# Substitutions in a nanobody against the S1 motif domain of bS1

The target was the S1 motif domain of small ribosomal subunit protein bS1 from Chlamydia trachomatis serovar D.

Target sequence: GSDISGVVTKITAFGAFVELQNGIEGLIHVSELSEKPFAKIEDVLSIGDKVSAKVIKLDPDHKKVSLSIK

Starting nanobody (VHH): QVQLQESGGGLVQAGGSLRLTCALSERVSDDYILGWFRQPPGKEREFVASLDLGTGIEHYTDSVKGRFTISRDNAENTLYLQMNSLKTEDTAVYYCAALNIPPGSRGPGIEYWGQGTQVTVSS

Modelled complex:
Amino acid sequence: GSDISGVVTKITAFGAFVELQNGIEGLIHVSELSEKPFAKIEDVLSIGDKVSAKVIKLDPDHKKVSLSIK
Amino acid sequence: QVQLQESGGGLVQAGGSLRLTCALSERVSDDYILGWFRQPPGKEREFVASLDLGTGIEHYTDSVKGRFTISRDNAENTLYLQMNSLKTEDTAVYYCAALNIPPGSRGPGIEYWGQGTQVTVSS
Repeated sequence: GSDISGVVTKITAFGAFVELQNGIEGLIHVSELSEKPFAKIEDVLSIGDKVSAKVIKLDPDHKKVSLSIK
Repeated sequence: QVQLQESGGGLVQAGGSLRLTCALSERVSDDYILGWFRQPPGKEREFVASLDLGTGIEHYTDSVKGRFTISRDNAENTLYLQMNSLKTEDTAVYYCAALNIPPGSRGPGIEYWGQGTQVTVSS
């Protein structure tokens, strides 16, 4: 599928937020970060990382995008 | 400020069911993701299930898919976790969590956590 690029801006227990082009914020859910087990989200991503992610779902009314990097 | 309080934990035999309840102190907007995490004995807290209130997307960790169901009652400001076919490895303190995701990257989201409820699954 198509990928979109962004920069990780925040890491939470639910996943990593990613600033996308056009000012929309995406979330890479913790379950979508890696197929491999990991102890902490910080083991997979850091704030400032550039990522290429697949769009799972759009919510334009709330300017949200659900993303995956698996 | 949203406060979360879990209930419904307890001791149950393997194969049984429990329903966890998380009471939210106020109605929350569609900007929130609600979820459940658990901390097994001697291990780090791990993700169990989540529900994005804006998109309706549900996520589950692989070990609970098909057995656990997350849901909410908006009128009662309540989040649920229905846990079926429980296994001894489901033993943990279960935490309810809420994340407010402001639209348009207006600042950091705010995480709210409950104090946890113990679920013990015996063989």

Residues are numbered sequentially along each chain, without an antibody numbering scheme. All structures and binding effects were computed, and none was tested experimentally.

The site covered target strands carrying Lys10, Thr12, Phe17, Glu25, His29, Lys57 and Lys64, a loop bearing Ala13 and Phe14, and the helical His62. The starting nanobody met it with all three CDRs and several framework residues. Every substitution was made in the binder, on the running best, initially the starting design.

## CDR1 and the neighboring loops

The CDR1 substitution I33L left predicted binding about as it was. Leucine lay against target Phe14 just as isoleucine had, suggesting that either hydrophobic isomer suited the ring. Ile33 stayed.

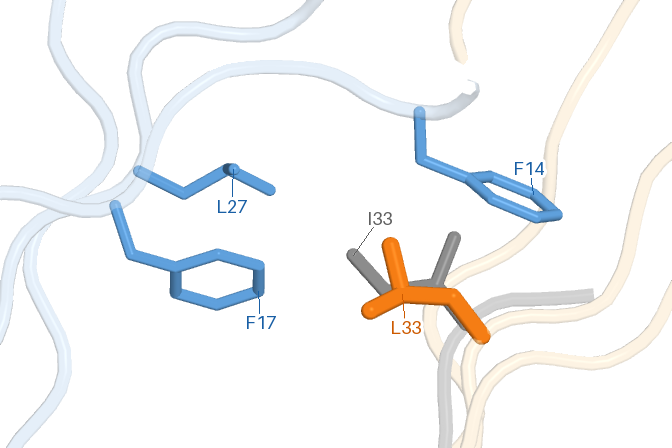
I33L near target Phe14, Phe17 and Leu27, with the old side chain gray, the new one orange and target residues blue, as in all close-ups. In every panel, a dashed line is a polar contact in that particular model; the text counts only contacts that most of the models share.

With I57G in CDR2 and L99W and G109M in CDR3, binding would probably be severely compromised. Binder Ile57 had rested on target Lys57, Leu99 had covered target Thr12, Phe14 and Phe17, and Gly109 had no steady partner. The mutant could not be placed reliably, so lost packing and added bulk could not be told apart as causes.

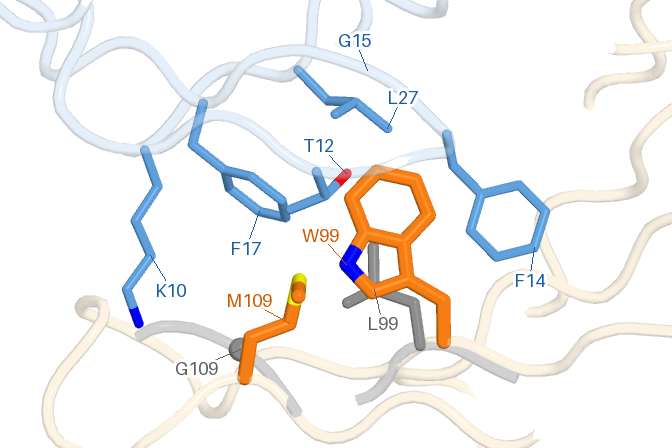
L99W and G109M near target Lys10, Thr12, Phe14 and Phe17.

The D31N mutant showed essentially unchanged predicted binding. In CDR1, Asp31 had grazed target Lys64, and asparagine grazed His62 instead. The charge seemed to matter little at this edge, and Asp31 was retained.

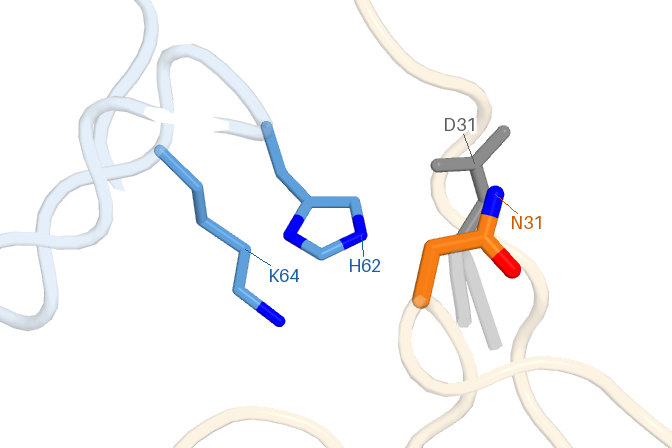
D31N beside target His62 and Lys64.

D31N with G35V, against the running best, gave the running best a large predicted advantage. No dependable complex emerged. Since D31N alone had been neutral, suspicion fell on valine at CDR1 position 35, where glycine had lightly touched target Phe14 and perhaps left no room for a side chain.

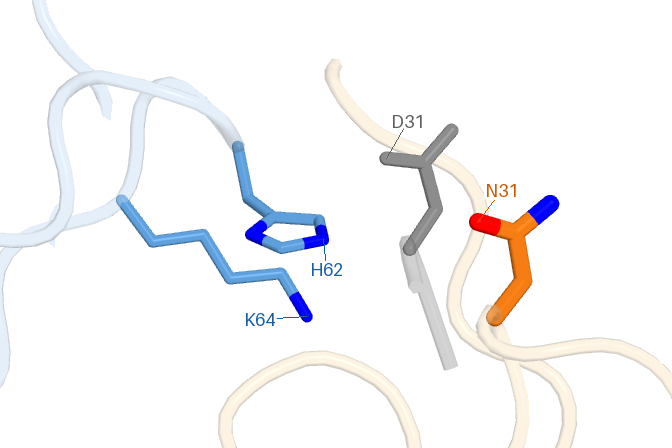
D31N, from the double mutant, with target His62 and Lys64.

Predicted binding with D31E, D52Y and A97I, one in each CDR, worsened. Asp31 had been peripheral, but Asp52 had formed a salt bridge with target Lys64, and Ala97 had sat against target Phe14. Tyrosine lacks that charge and isoleucine needs more space, though the mutant's uncertain placement left the cause open.

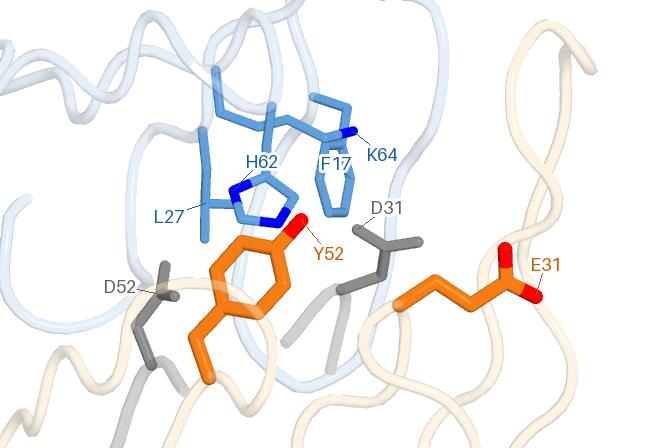
D52Y and D31E near target Phe17, Leu27, His62 and Lys64.

## CDR3 and CDR2 along the target's strands

For the binder carrying P108L, modeled association was favored over the running best. Pro108 in CDR3 had no steady contact, and leucine only brushed target Lys10. However, the backbones of binder Gly107 and Gly109 gained hydrogen bonds to Lys10, and Arg106 bonded to the backbone of target Gly23, while Leu99 left target Thr12. Removing proline may have let the loop settle closer. P108L was carried forward.

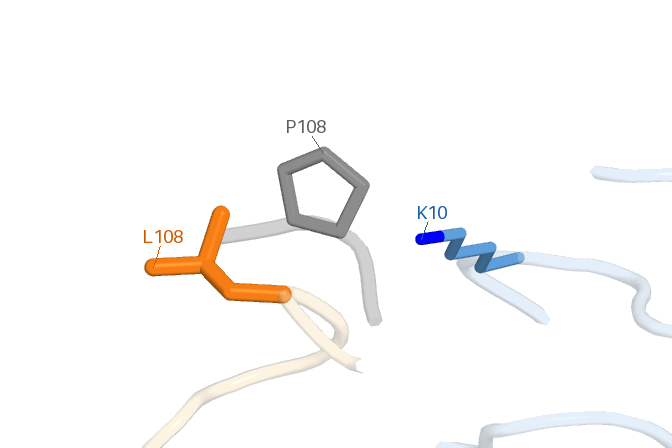
P108L beside target Lys10.

The CDR2 substitution S50M weakened predicted binding. Serine had touched target Phe14 and hydrogen-bonded to His29. Methionine contacted both without the bond, and binder Asp52 replaced Phe47 against His29. The longer side chain may have crowded this spot.

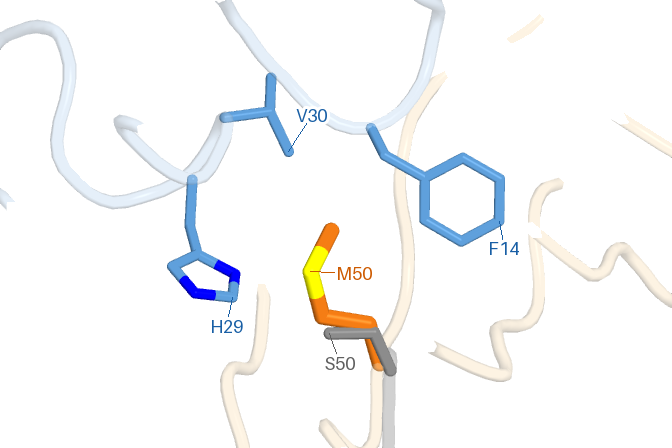
S50M with target Phe14, His29 and Val30.

If T55D and I57T in CDR2 were combined with I101T in CDR3, binding would probably be improved. Thr55 had rested on target Lys57 and Asp59, whereas aspartate formed a salt bridge with Lys57, which binder Thr57 now only skimmed. Thr101 kept isoleucine's contact with target Phe17 and turned packing against Lys64 into hydrogen bonding, although Asp52 lost its bridge to that lysine. Polar groups plausibly suited these lysines, but no substitution could be credited alone. All three were kept.

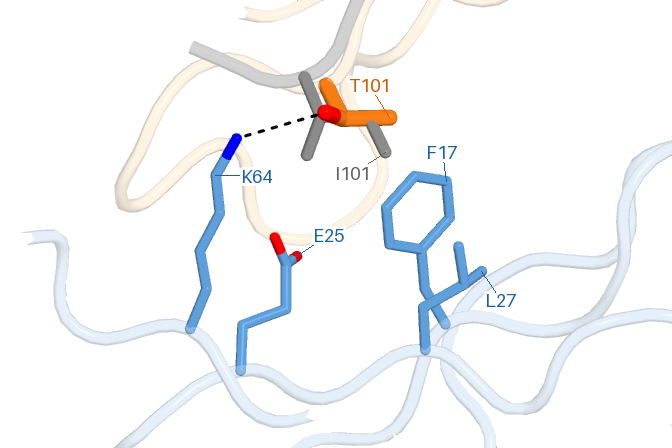
I101T with target Phe17, Glu25, Leu27 and Lys64.

The G54S mutant showed about the same predicted binding. Glycine in CDR2 had no steady partner, and serine made only glancing contact with target Asp59 and His62. It was not adopted here.

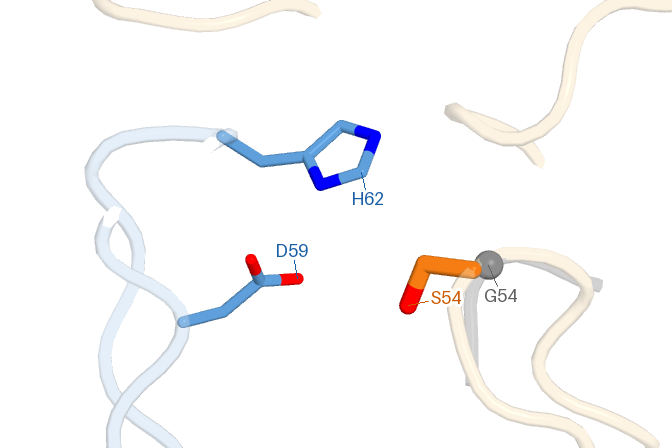
G54S near target Asp59 and His62.

Comparing R106P with the running best gave the predicted advantage to the mutant. This CDR3 arginine had formed a salt bridge with target Glu19 and a backbone hydrogen bond to Glu25. Proline instead lay against target Phe17 and Glu25. Binder Ser105 lost its bond to Glu25, while Asp52 regained target Lys64. Ring packing and a stiffer loop may have outweighed the lost polar contacts. R106P joined the running best.

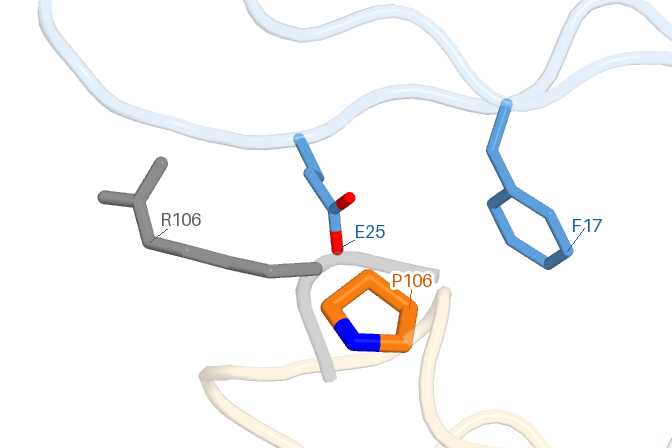
R106P with target Phe17 and Glu25, the old binder laid onto the new pose.

Predicted binding with S50N worsened. Asparagine preserved the CDR2 serine's contact with target Phe14 and its hydrogen bond to His29, and also pressed against His29. Taken with methionine, this suggested that position 50 needed a small side chain and that the bond alone was insufficient.

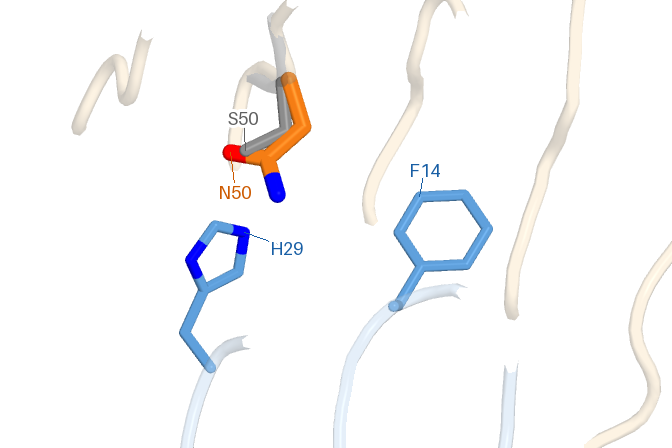
S50N with target Phe14 and His29.

## Around target Ala13 and Phe14

For the binder carrying E111R, modeled association was strongly disfavored relative to the running best. Glu111 in CDR3 had leaned on target Thr12 and hydrogen-bonded to the backbone of Ala13. Arginine cannot accept such a bond, which might explain why no reliable binding mode was found.

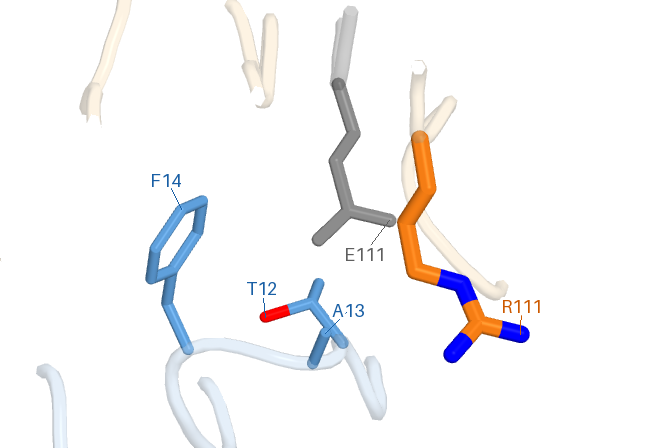
E111R with target Thr12, Ala13 and Phe14.

L34W in CDR1 with A98Y in CDR3 greatly weakened predicted binding. Both positions had only marginal contact with target Phe14, before and after. Binder Tyr32 gained target Phe17, Leu27 and Lys64, while Thr101 lost Phe17. The large aromatics may have rearranged the loops without adding useful contact of their own.

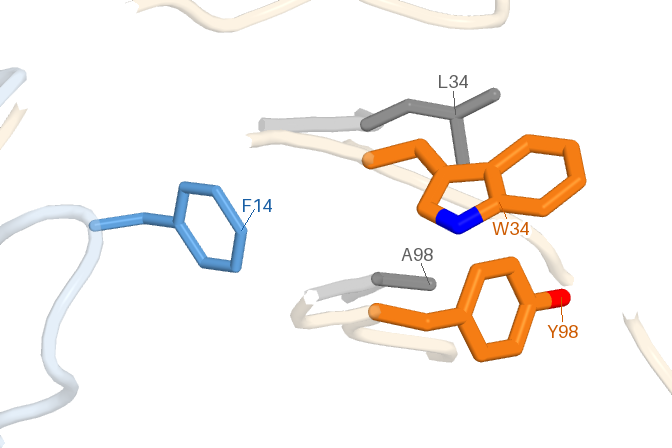
L34W and A98Y near target Phe14.

If G35R were made, binding would probably be badly compromised. The CDR1 glycine had just reached target Phe14, and the mutant had no trustworthy placement. Like the valine-containing mutant, it suggested too little space for a large side chain here.

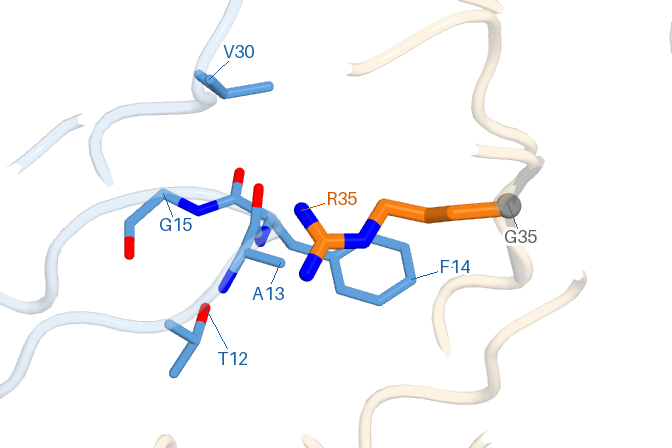
G35R near target Thr12, Ala13, Phe14 and Val30, the mutant laid onto the earlier design's pose.

## CDR2 and CDR3 around target Phe17 and the lysines

The mutant with G54S in CDR2 and G107E in CDR3 showed better predicted binding. Where Gly54 had made only faint contacts, serine rested on target His62 and hydrogen-bonded to Lys64. Glu107 gave up glycine's backbone bonds to target Lys10 and Glu25 and found no steady partner. Binder Leu99 regained target Thr12 and Leu108 reached Phe17, while Pro106 left Phe17 and Glu25, and Asp55 lost packing on Lys57. G54S had been neutral on an earlier background, so the gain may have depended on a shifted CDR3. Both were carried forward.

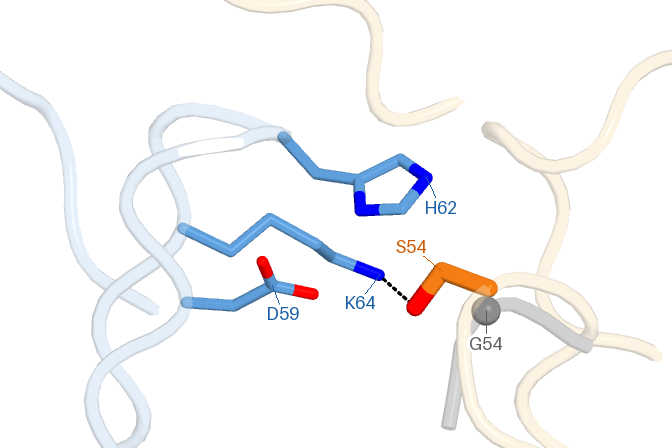
G54S with target Asp59, His62 and Lys64.

D55T, N100D and T101I together, against the running best, gave the running best a large predicted advantage. Thr55 in CDR2 reduced the salt bridge with target Lys57 to simple packing. In CDR3, Asp100 lost asparagine's slight touch on target Phe17, while Ile101 kept threonine's contact with it. Pro106 returned to that ring as Leu108 left, and Gly109 bonded to target Lys10. The missing salt bridge was a plausible but unisolated cause.

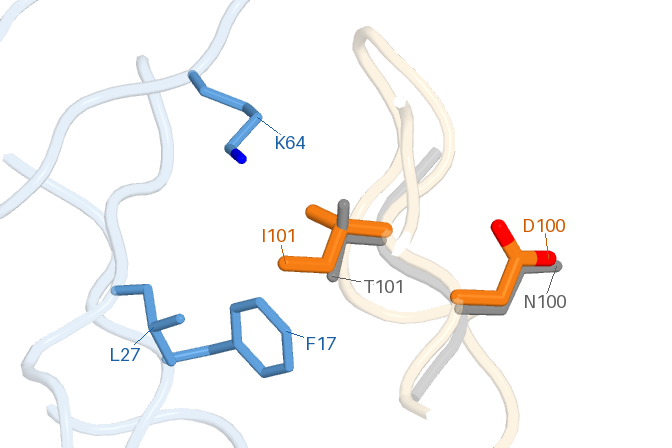
T101I and N100D near target Phe17, Leu27 and Lys64.

Predicted binding with G109V worsened. This CDR3 glycine had skimmed target Lys10, Thr12 and Phe17. Valine pressed on Lys10 and Phe17, but binder Leu108 lost Phe17 and Ser54 lost its bond to target Lys64. The added bulk apparently displaced more useful contacts.

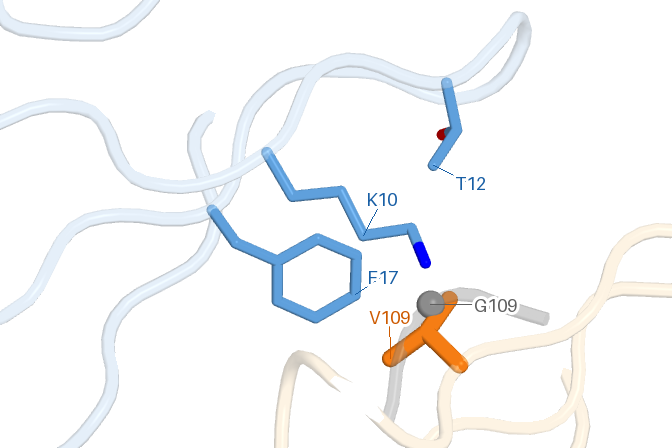
G109V with target Lys10, Thr12 and Phe17.

For the binder carrying I33V in CDR1 and E111P in CDR3, modeled association was strongly disfavored. Valine still met target Phe14. Proline also touched Phe14, but lacked glutamate's contact with Thr12 and bond to Ala13. Binder Pro103 gained target His62, while Ser54, Leu99 and Thr101 each lost contact. The result echoed E111R, although I33V could have contributed.

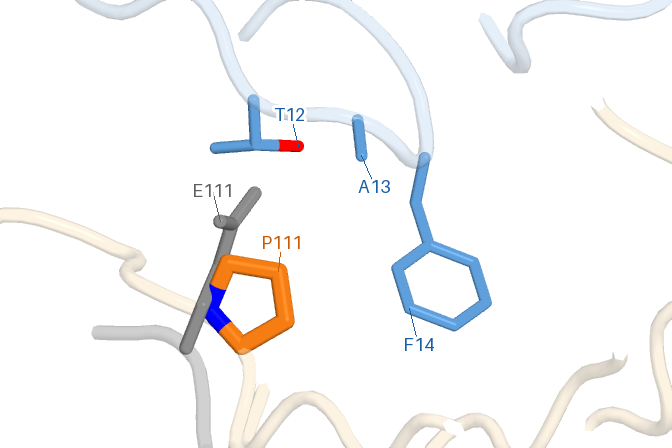
E111P with target Thr12, Ala13 and Phe14.

The CDR3 substitution L108E left predicted binding about as it was. Leucine had lain against target Phe17 and Glu25. Glutamate kept Phe17 and added a salt bridge and backbone hydrogen bond to Lys10, but came close to the like-charged Glu25. Attraction and repulsion may have canceled, and Leu108 stayed.

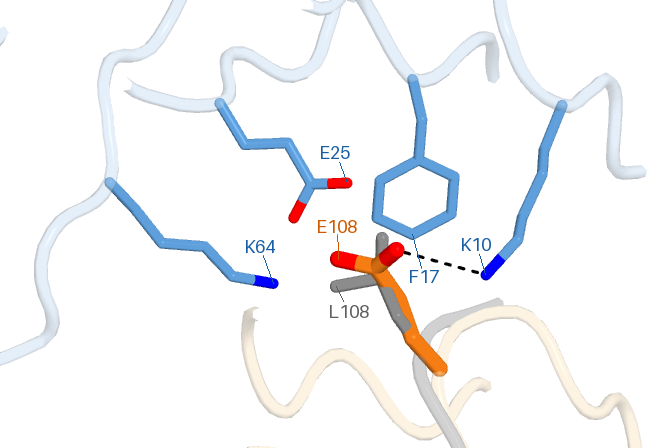
L108E with target Lys10, Phe17, Glu25 and Lys64.

## The resulting interface

The best design overall carried G54S, T55D, I57T, I101T, R106P, G107E and P108L. It was predicted to bind far better than the start, with a confidently modeled interface.

Final sequence: QVQLQESGGGLVQAGGSLRLTCALSERVSDDYILGWFRQPPGKEREFVASLDLSDGTEHYTDSVKGRFTISRDNAENTLYLQMNSLKTEDTAVYYCAALNTPPGSPELGIEYWGQGTQVTVSS

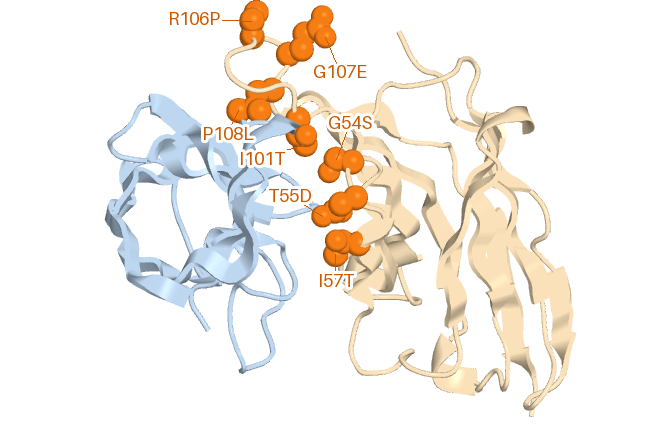
The final complex, with the target pale blue, the binder pale orange and side chains differing from the start as orange spheres.

The predictions favored a close, largely hydrophobic fit around the target's two phenylalanines. Binder Ile33, Phe37, Ala97 and Leu99 surrounded Phe14, while Leu99, Thr101 and Leu108 covered Phe17. Binder Phe47 and His59 flanked target His29, with a small hydrogen-bonding serine preferred at position 50. Glu111 supplied an acceptor for the backbone of target Ala13.

At the rim, the favored designs offered acidic or hydroxyl side chains to the target's lysines: Asp52 and Ser54 for Lys64, and Asp55 and Thr57 for Lys57. In CDR3, the models preferred proline to arginine at 106, and leucine or glutamate at 108.

The predictions argued against enlarging binder Gly35, Ser50 or Gly109, replacing Glu111, or placing large aromatics at 34 and 98 together. New contacts were no assurance of better modeled binding when they displaced existing ones or brought like charges together.